The target is a DUF721 domain-containing protein from Legionellales.

Target sequence: MDLMQTTYNKKTRATKLDPTPINQLINQGSLRTLLEKANDIHLLNQILITYLPDALKTFYQVANLRDGVLIIHTGTATHATLLRYHIPQLLQTIQKKYAKKSITEIKTCIKL

Starting nanobody (both chains are numbered sequentially): EVQLVESGGGLVQAGGSLRLSCVASGITSDDYPMAWYRQPPGNERDWVATIIDDNTFYADSVKGRFTVSRDNAKNTLYLQMNSLEPEDTATYYCWDIKNNIWGQGTLVTVSS

Structure prediction before any mutation:
């Protein structure tokens, strides 16, 4: 379903080629990994929205999960400061709802 | 060893309704996030809906027509699909984030 079969290689030897280049096969493996990460980030965003106070929900977005660090973007220093007051409770909740990978830290980054 | 089995797909005329089920075996019922995705023929897998505790999230293309719900006593995730359109034709998959497991999918075909 996620790996394409080529037909060029088995029954007749020389000429039936559906040449999936080796680069495409490598990229298909990398694409699967990227799609899995994108699904995880999407879910982590939904968890974040679920557990932030209503007044704050529109100002933050999960951008990445890297080496146990959940990176959340926001647009202003004020919102970064506000999130910090909620991080201890958010981290505990996220750890309960997202057990697939260990998350040990939440960092905020200001992105304009 | 968790397994997910989707059911409820089939052929339906535009404007009709279907209810999909996803039965999880090998886990106790709890509040882990669960989601529905779909893969239209020849296309990438697209997000449809997510449920986290009592909170639901929907792709814009299905908002107001689809409802995701969960029966924790039966370890079953549901997707109620109303006002179906030909563009809803796809194989529908459920996803268990904690175990990173996808079901085998159930085909929904919506005819004009």
């Amino acid at each position: 379903m996620d790996l394409m079969q080529t037909t060029y290689n088995k029954k007749t030897r020389a000429t039936k080629l559906d040449p999936t280049p080796i680069n495409q096969l490598i990229n298909q493996g990398s694409l699967r990994t990227l799609l899995e990460k994108a699904n995880d980030i999407h879910l982590l965003n939904q968890i974040l929205i679920t557990y932030l106070p209503d007044a704050l929900k529109t100002f933050y977005q999960v951008a990445n999960l890297r080496d146990g660090v959940l990176i959340i973007h926001t647009g202003t220093a004020t919102h970064a400061t506000l999130l910090r007051y909620h991080i201890p409770q958010l981290l505990q909740t996220i750890q309960k709802k997202y057990a697939k990978k260990s998350i040990t830290e939440i960092k905020t980054c200001i992105k304009l | 060893e968790v397994q997910l089995v989707e059911s409820g797909g089939g052929l339906v005329q535009a404007g009709g309704s279907l209810r999909l089920s996803c039965v999880a075996s090998g886990i106790t019922s709890d509040d882990y996030p669960m989601a529905w995705y779909r893969q239209p023929p020849g296309n990438e897998r697209d997000w449809v809906a997510t449920i986290i505790d009592d909170n639901t999230f929907y792709a814009d293309s299905v908002k107001g027509r689809f409802t995701v719900s969960r029966d924790n006593a039966k370890n079953t995730l549901y997707l109620q699909m109303n006002s179906l359109e030909p563009e809803d034709t796809a194989t529908y998959y459920c996803w268990d984030i904690k175990n990173n497991i996808w079901g085998q999918g159930t085909l929904v075909t919506v005819s004009s």

All structures here are modelled, and every statement about binding is a prediction drawn from them, not a measurement.

The first candidate makes the substitution Lys98Ser in the binder's CDR3, where the lysine only grazes the target's Ala99 and Lys100. The binder bearing it is predicted to stick better than the starting design and becomes the baseline. Ser98 hydrogen-bonds to the backbone of target Lys97. A short polar side chain probably suits this spot, and removing a positive charge beside the target's lysines may also help.

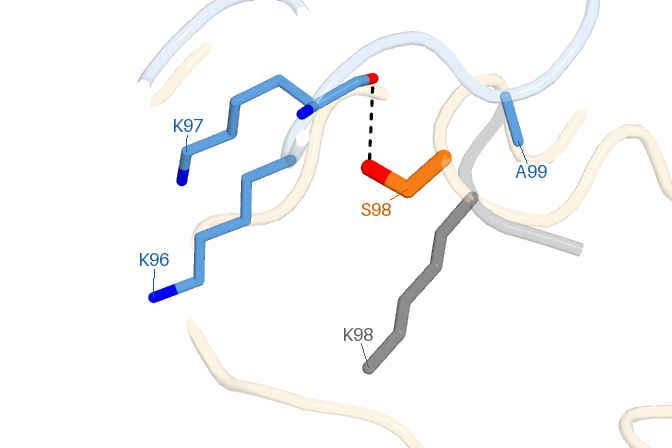
Lys98Ser near target Lys96, Lys97 and Ala99, with the old side chain gray, the new one orange and target residues blue. The close-ups each come from a single predicted structure, whose polar contacts are dashed; some don't hold up in repeat predictions, and the text doesn't count them.

Pro33Thr replaces a CDR1 proline that rests against target Lys97. Predicted binding moves sharply upward, and this candidate becomes the baseline. Thr33 only brushes Lys97, while binder Asn100 gains contact with target Ala99 and binder Phe57 leaves target Ile49. These contacts hardly explain so large a gain; removing the proline may let the loop settle more favorably.

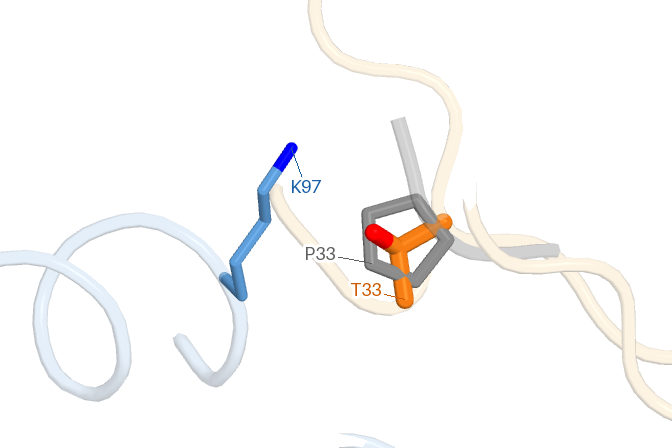
Pro33Thr beside target Lys97.

The next candidate combines Asn55Phe in CDR2 with Ser98Leu and Asn99Tyr in CDR3. The asparagines lightly touch target Thr50 and Ala99, respectively, while Ser98 lies against target Lys97 and bonds to its backbone through both side chain and main chain. By the model's reckoning, this is a far weaker binder than the baseline. Phe55 meets target Thr50, but Leu98 loses the bonds to Lys97 and Tyr99 finds no steady partner. The pose shifts, also breaking the backbone bond between binder Ile97 and target Ala99. Losing the serine is a plausible cause, though it is not isolated.

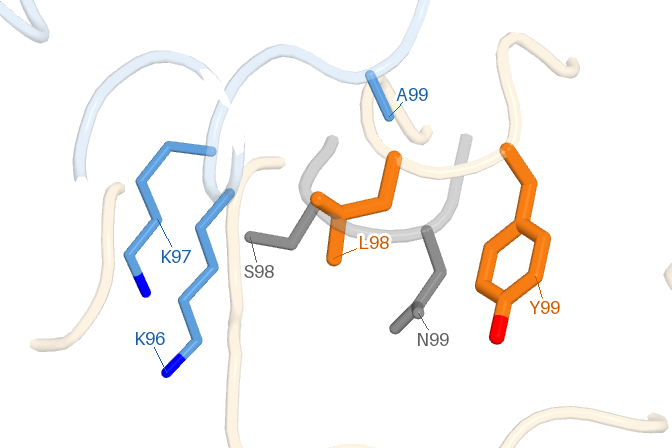
Ser98Leu and Asn99Tyr with target Lys96, Lys97 and Ala99.

Thr50Asn, Ile52Glu and Ile97Thr come together. In CDR2, binder Thr50 hydrogen-bonds to target Gln46, and Ile52 nestles among target Gln46, Ile47, Thr50 and Tyr51. In CDR3, Ile97 contacts target Leu43 and Tyr98 and shares a backbone bond with Ala99. This binder is predicted to stick far worse than the baseline, and the model cannot place it reliably. Putting charged or polar groups into two largely hydrophobic contacts is a likely reason.

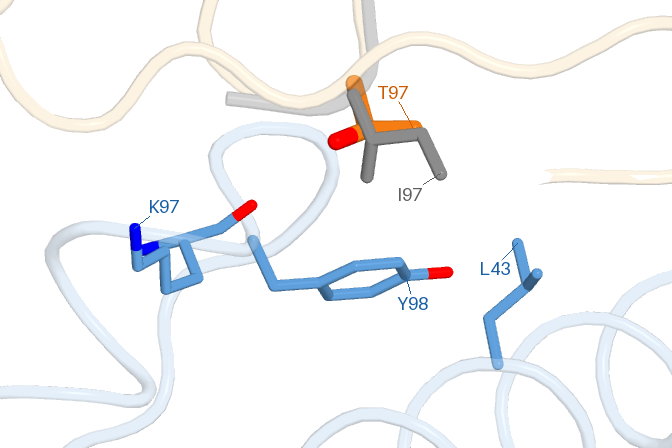
Ile97Thr with target Leu43, Lys97 and Tyr98.

Another candidate carries Tyr32Val, Thr50Tyr and Ser98Gly. Tyr32, in CDR1, skims target Lys97, binder Thr50 bonds to target Gln46, and Ser98 holds the backbone of target Lys97. Predicted binding falls steeply, and no dependable pose emerges. Tyrosine may be too bulky at position 50, and glycine gives up the serine hydroxyl while loosening the loop, but these effects cannot be separated.

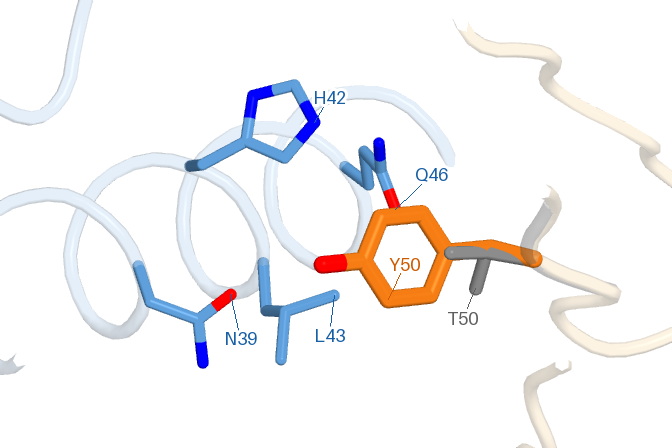
Thr50Tyr with target Asn39, His42, Leu43 and Gln46.

Asn55Asp, Phe57Ala and Ser98Asn alter the binder's light touch on target Thr50, the CDR2 ring lying against target Gln46, and the serine bonded to target Lys97. The model rates this variant a much weaker binder than the baseline and finds no convincing placement. Alanine removes most of the surface at position 57, and asparagine may not reproduce the serine's bonding geometry; any of the substitutions could contribute.

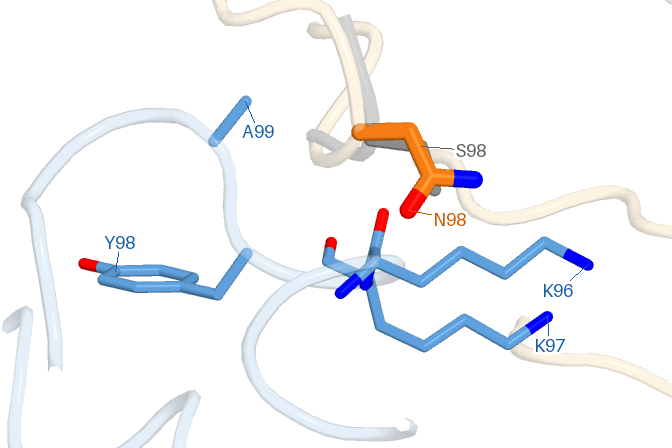
Ser98Asn with target Lys96, Lys97, Tyr98 and Ala99.

Phe57His alone changes the ring that lies against target Gln46. The binder bearing it is expected to stick far worse than the baseline. His57 keeps that contact, reaches target Ile49 and hydrogen-bonds to target Thr50. However, the pose shifts: binder Ile52 loses target Thr50, binder Trp95 loses target Lys100, and the backbone bond from binder Ile97 to target Ala99 breaks. The new bond seems to come at the expense of the wider fit.

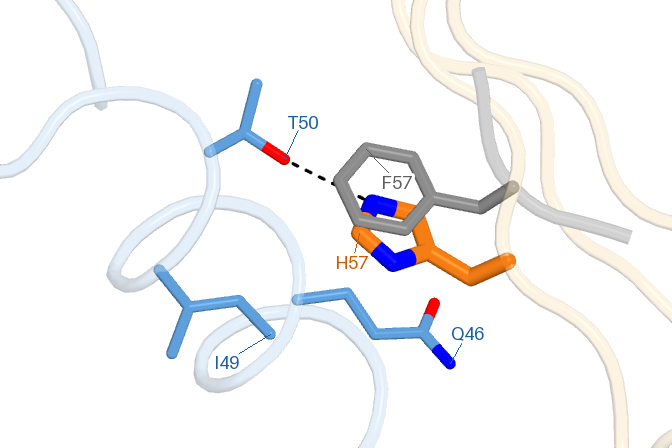
Phe57His with target Gln46, Ile49 and Thr50.

Asp31Phe, Ile52Val and Asn99Leu follow. Asp31, in CDR1, forms a salt bridge with target Lys97, Ile52 fills the patch around target Ile47 and Tyr51, and Asn99 grazes target Ala99. Predicted binding stays about level, and the baseline is kept. Phe31 has no steady partner, Val52 retains target Thr50 and Tyr51 but loses Gln46 and Ile47, and Leu99 remains peripheral. Binder Ile97 also loses target Leu43. Gains from binder Thr33 against target Lys97 and binder Asn55 bonding to target Thr50 may compensate. In this combination, at least, the Asp31 salt bridge appears dispensable.

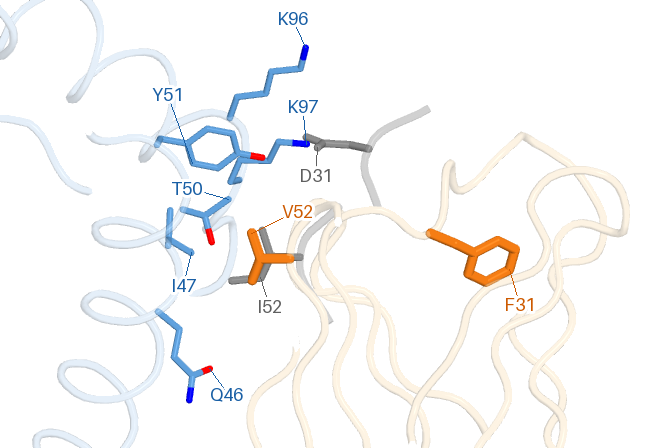
Ile52Val and Asp31Phe with target Gln46, Ile47, Thr50, Tyr51, Lys96 and Lys97.

Thr33Ala trims a side chain that only brushes target Lys97. By the model's reckoning, the variant is about as good a binder as the baseline, which stays. Ala33 touches Lys97 just as lightly, and in a shifted pose binder Asn55 hydrogen-bonds to target Thr50. The earlier gain here therefore probably came from removing proline, with little owed to the threonine hydroxyl.

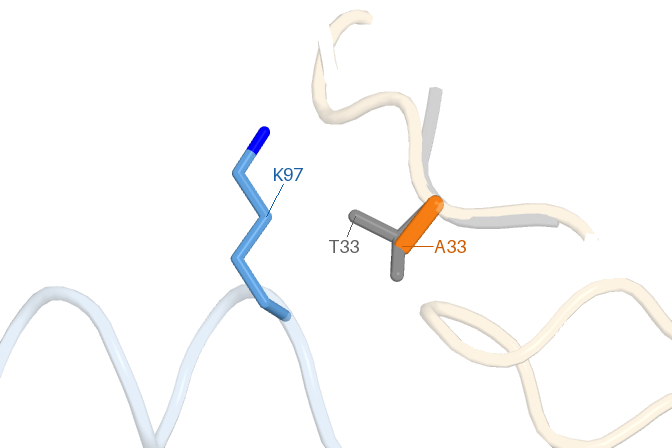
Thr33Ala beside target Lys97.

Ile52Ser replaces the side chain seated among target Gln46, Ile47, Thr50 and Tyr51. This binder is predicted to stick far worse than the baseline and has no reliable pose. Since valine was tolerated in a combination, the position seems to need a hydrophobic side chain to cover this stretch of target helix, which small, polar serine cannot do.

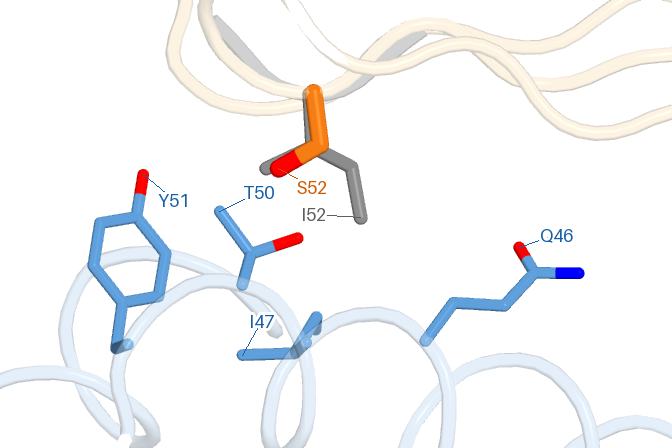
Ile52Ser with target Gln46, Ile47, Thr50 and Tyr51.

Asp53His changes a CDR2 residue that hydrogen-bonds to target Tyr51 and forms a salt bridge with target Lys97. Predicted binding drops sharply, and the model cannot settle on a complex. The carboxylate likely ties those target residues together in a way that a larger, mostly neutral histidine cannot.

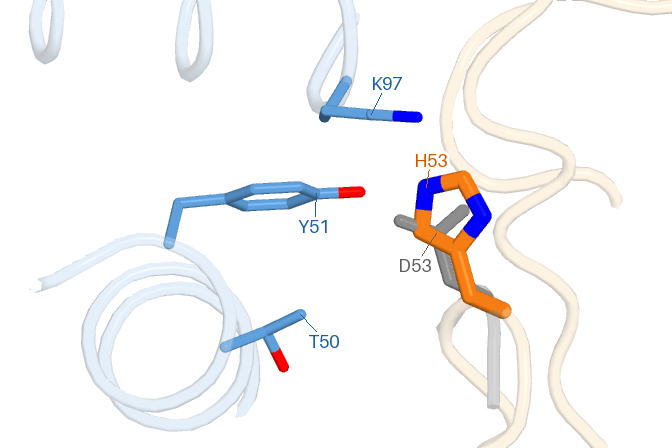
Asp53His with target Thr50, Tyr51 and Lys97.

The next candidate has Thr50Ser, Ile97Leu and Asn100Asp. Binder Thr50 bonds to target Gln46, Ile97 contacts target Leu43, Tyr98 and the Ala99 backbone, and Asn100, in CDR3, lies against target Ala99 and Lys100. The model rates it a stronger binder than the baseline, and all three substitutions carry forward. Each new residue keeps its predecessor's contacts, while binder Asn55 gains a hydrogen bond to target Thr50 and binder Trp95 meets target Tyr98. A closer fit, or negative charge near Lys100, could explain the gain, but no single substitution can be credited.

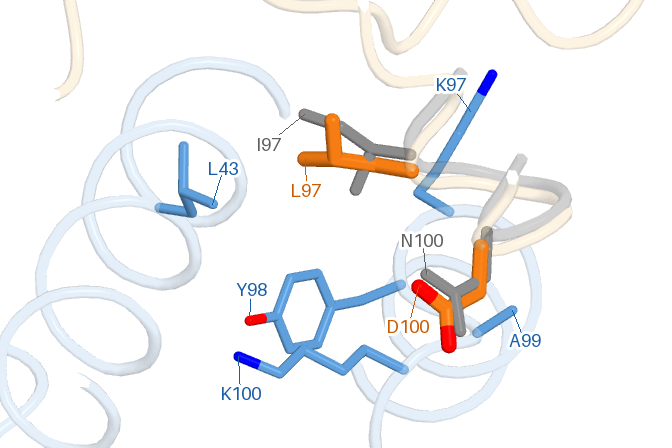
Ile97Leu and Asn100Asp with target Leu43, Lys97, Tyr98, Ala99 and Lys100.

Phe57His is tried on the new baseline, where the phenylalanine still lies against target Gln46. The binder bearing it is predicted to stick far worse. His57 again reaches target Ile49 and bonds to target Thr50, and again the pose moves. Binder Ile52 loses target Thr50, Asp53 no longer rests against target Tyr51, and framework Tyr37 trades its hydrogen bond to target Asn39 for contact with Leu43. The repeat suggests that histidine draws the binder into a poorer alignment.

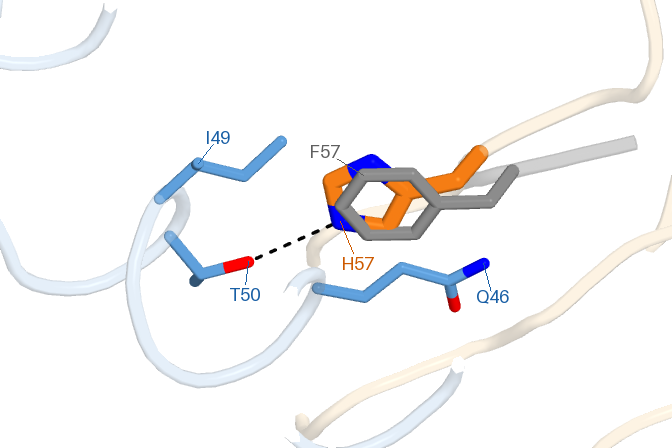
Phe57His with target Gln46, Ile49 and Thr50.

Asn99Trp enlarges a CDR3 residue that just grazes target Ala99. Predicted binding heads steeply downward. Trp99 makes no lasting contact, and in the shifted pose binder Ile52 and Asp53 no longer rest against target Tyr51, while Asn55 loses its bond to target Thr50. A large aromatic ring may disturb the loop's seating, consistent with the earlier candidates containing tyrosine (worse) and leucine (level) here.

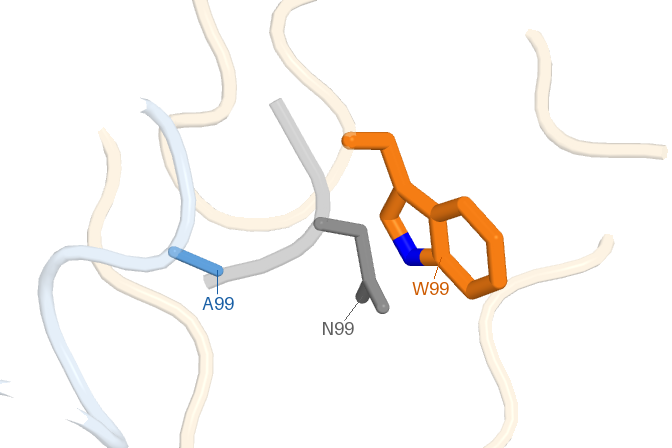
Asn99Trp near target Ala99.

Tyr32Asp, Ser50Thr and Ser98Lys are made together. Tyr32 has no steady target contact in this baseline, Ser50 bonds to target Gln46, and Ser98 holds the backbone of target Lys97. By the model's reckoning, this is a far weaker binder. Asp32 finds no partner and binder Thr50 keeps the Gln46 bond, but Lys98 loses hold of the target. The pose shifts, separating binder Tyr37 from target Asn39. Restoring the lysine is the likeliest cause, given the first candidate, though the others may add to it.

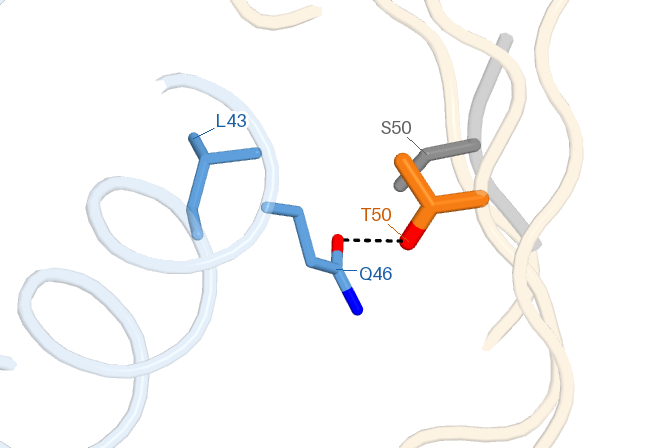
Ser50Thr with target Leu43 and Gln46.

Thr33Pro, Leu97Ile and Ser98Tyr change the residue brushing target Lys97, the leucine against target Leu43 and Tyr98, and the serine bonded to the Lys97 backbone. This binder is expected to stick far worse than the baseline. Pro33 presses against Lys97 and Ile97 keeps the hydrophobic contacts, but the pose shifts and CDR3 loses its backbone bonds to target Lys97 and Ala99. The binder's Tyr98 merely leans on target Ala99. Both the returning proline and the lost serine probably contribute.

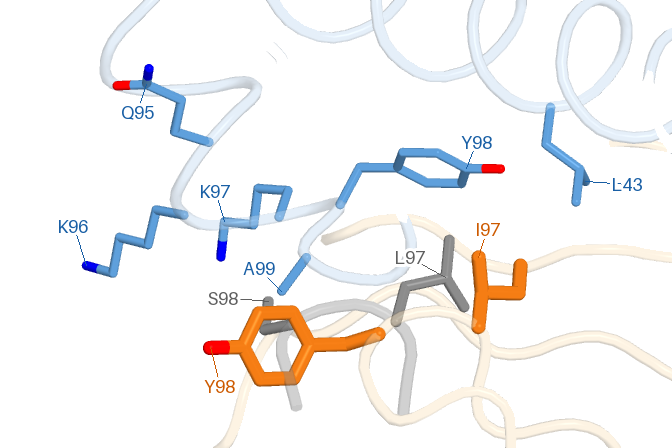
Leu97Ile and Ser98Tyr with target Leu43, Gln95, Lys96, Lys97, Tyr98 and Ala99.

The best design overall carries Pro33Thr, Thr50Ser, Ile97Leu, Lys98Ser and Asn100Asp. It has a confidently modelled interface and is predicted to bind far better than the starting nanobody.

Final sequence: EVQLVESGGGLVQAGGSLRLSCVASGITSDDYTMAWYRQPPGNERDWVASIIDDNTFYADSVKGRFTVSRDNAKNTLYLQMNSLEPEDTATYYCWDLSNDIWGQGTLVTVSS

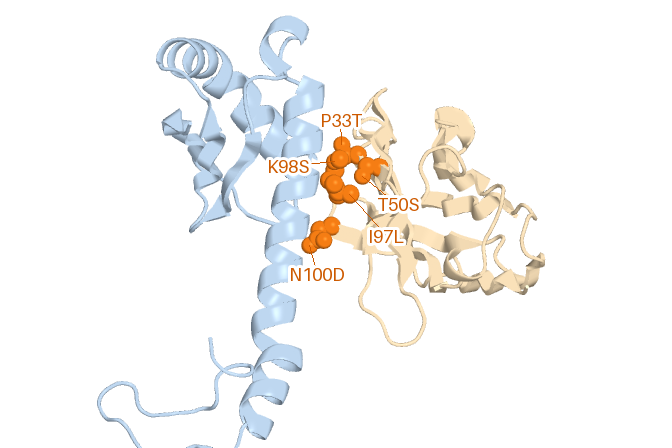
The final complex, with the target pale blue, the binder pale orange and side chains that differ from the start as orange spheres.

The predictions favor a binder that holds both the target helix from Asn39 to Tyr51 and the stretch from Lys96 to Lys100. Against the helix, they favor a branched hydrophobic residue at binder position 52, aspartate at 53 to link target Tyr51 and Lys97, phenylalanine at 57, and serine or threonine at 50 to bond with target Gln46. Binder Tyr37, Trp47 and Asn55 add contacts to target Asn39, His42 and Thr50, respectively.

In CDR3, the favored arrangement has leucine or isoleucine at 97 beside Trp95, covering target Leu43 and Tyr98, and serine at 98, with backbone bonds to target Lys97 and Ala99. Aspartate at 100 is compatible with the nearby target Lys100, and threonine or alanine serves at CDR1 position 33.

The predictions disfavor proline at binder position 33, polar residues at 52, histidine at 53 or 57, and large aromatics at 99. Every candidate that replaces Ser98 also fares worse, though always alongside other substitutions. An added local contact is unlikely to help if it pulls the binder away from either part of the site.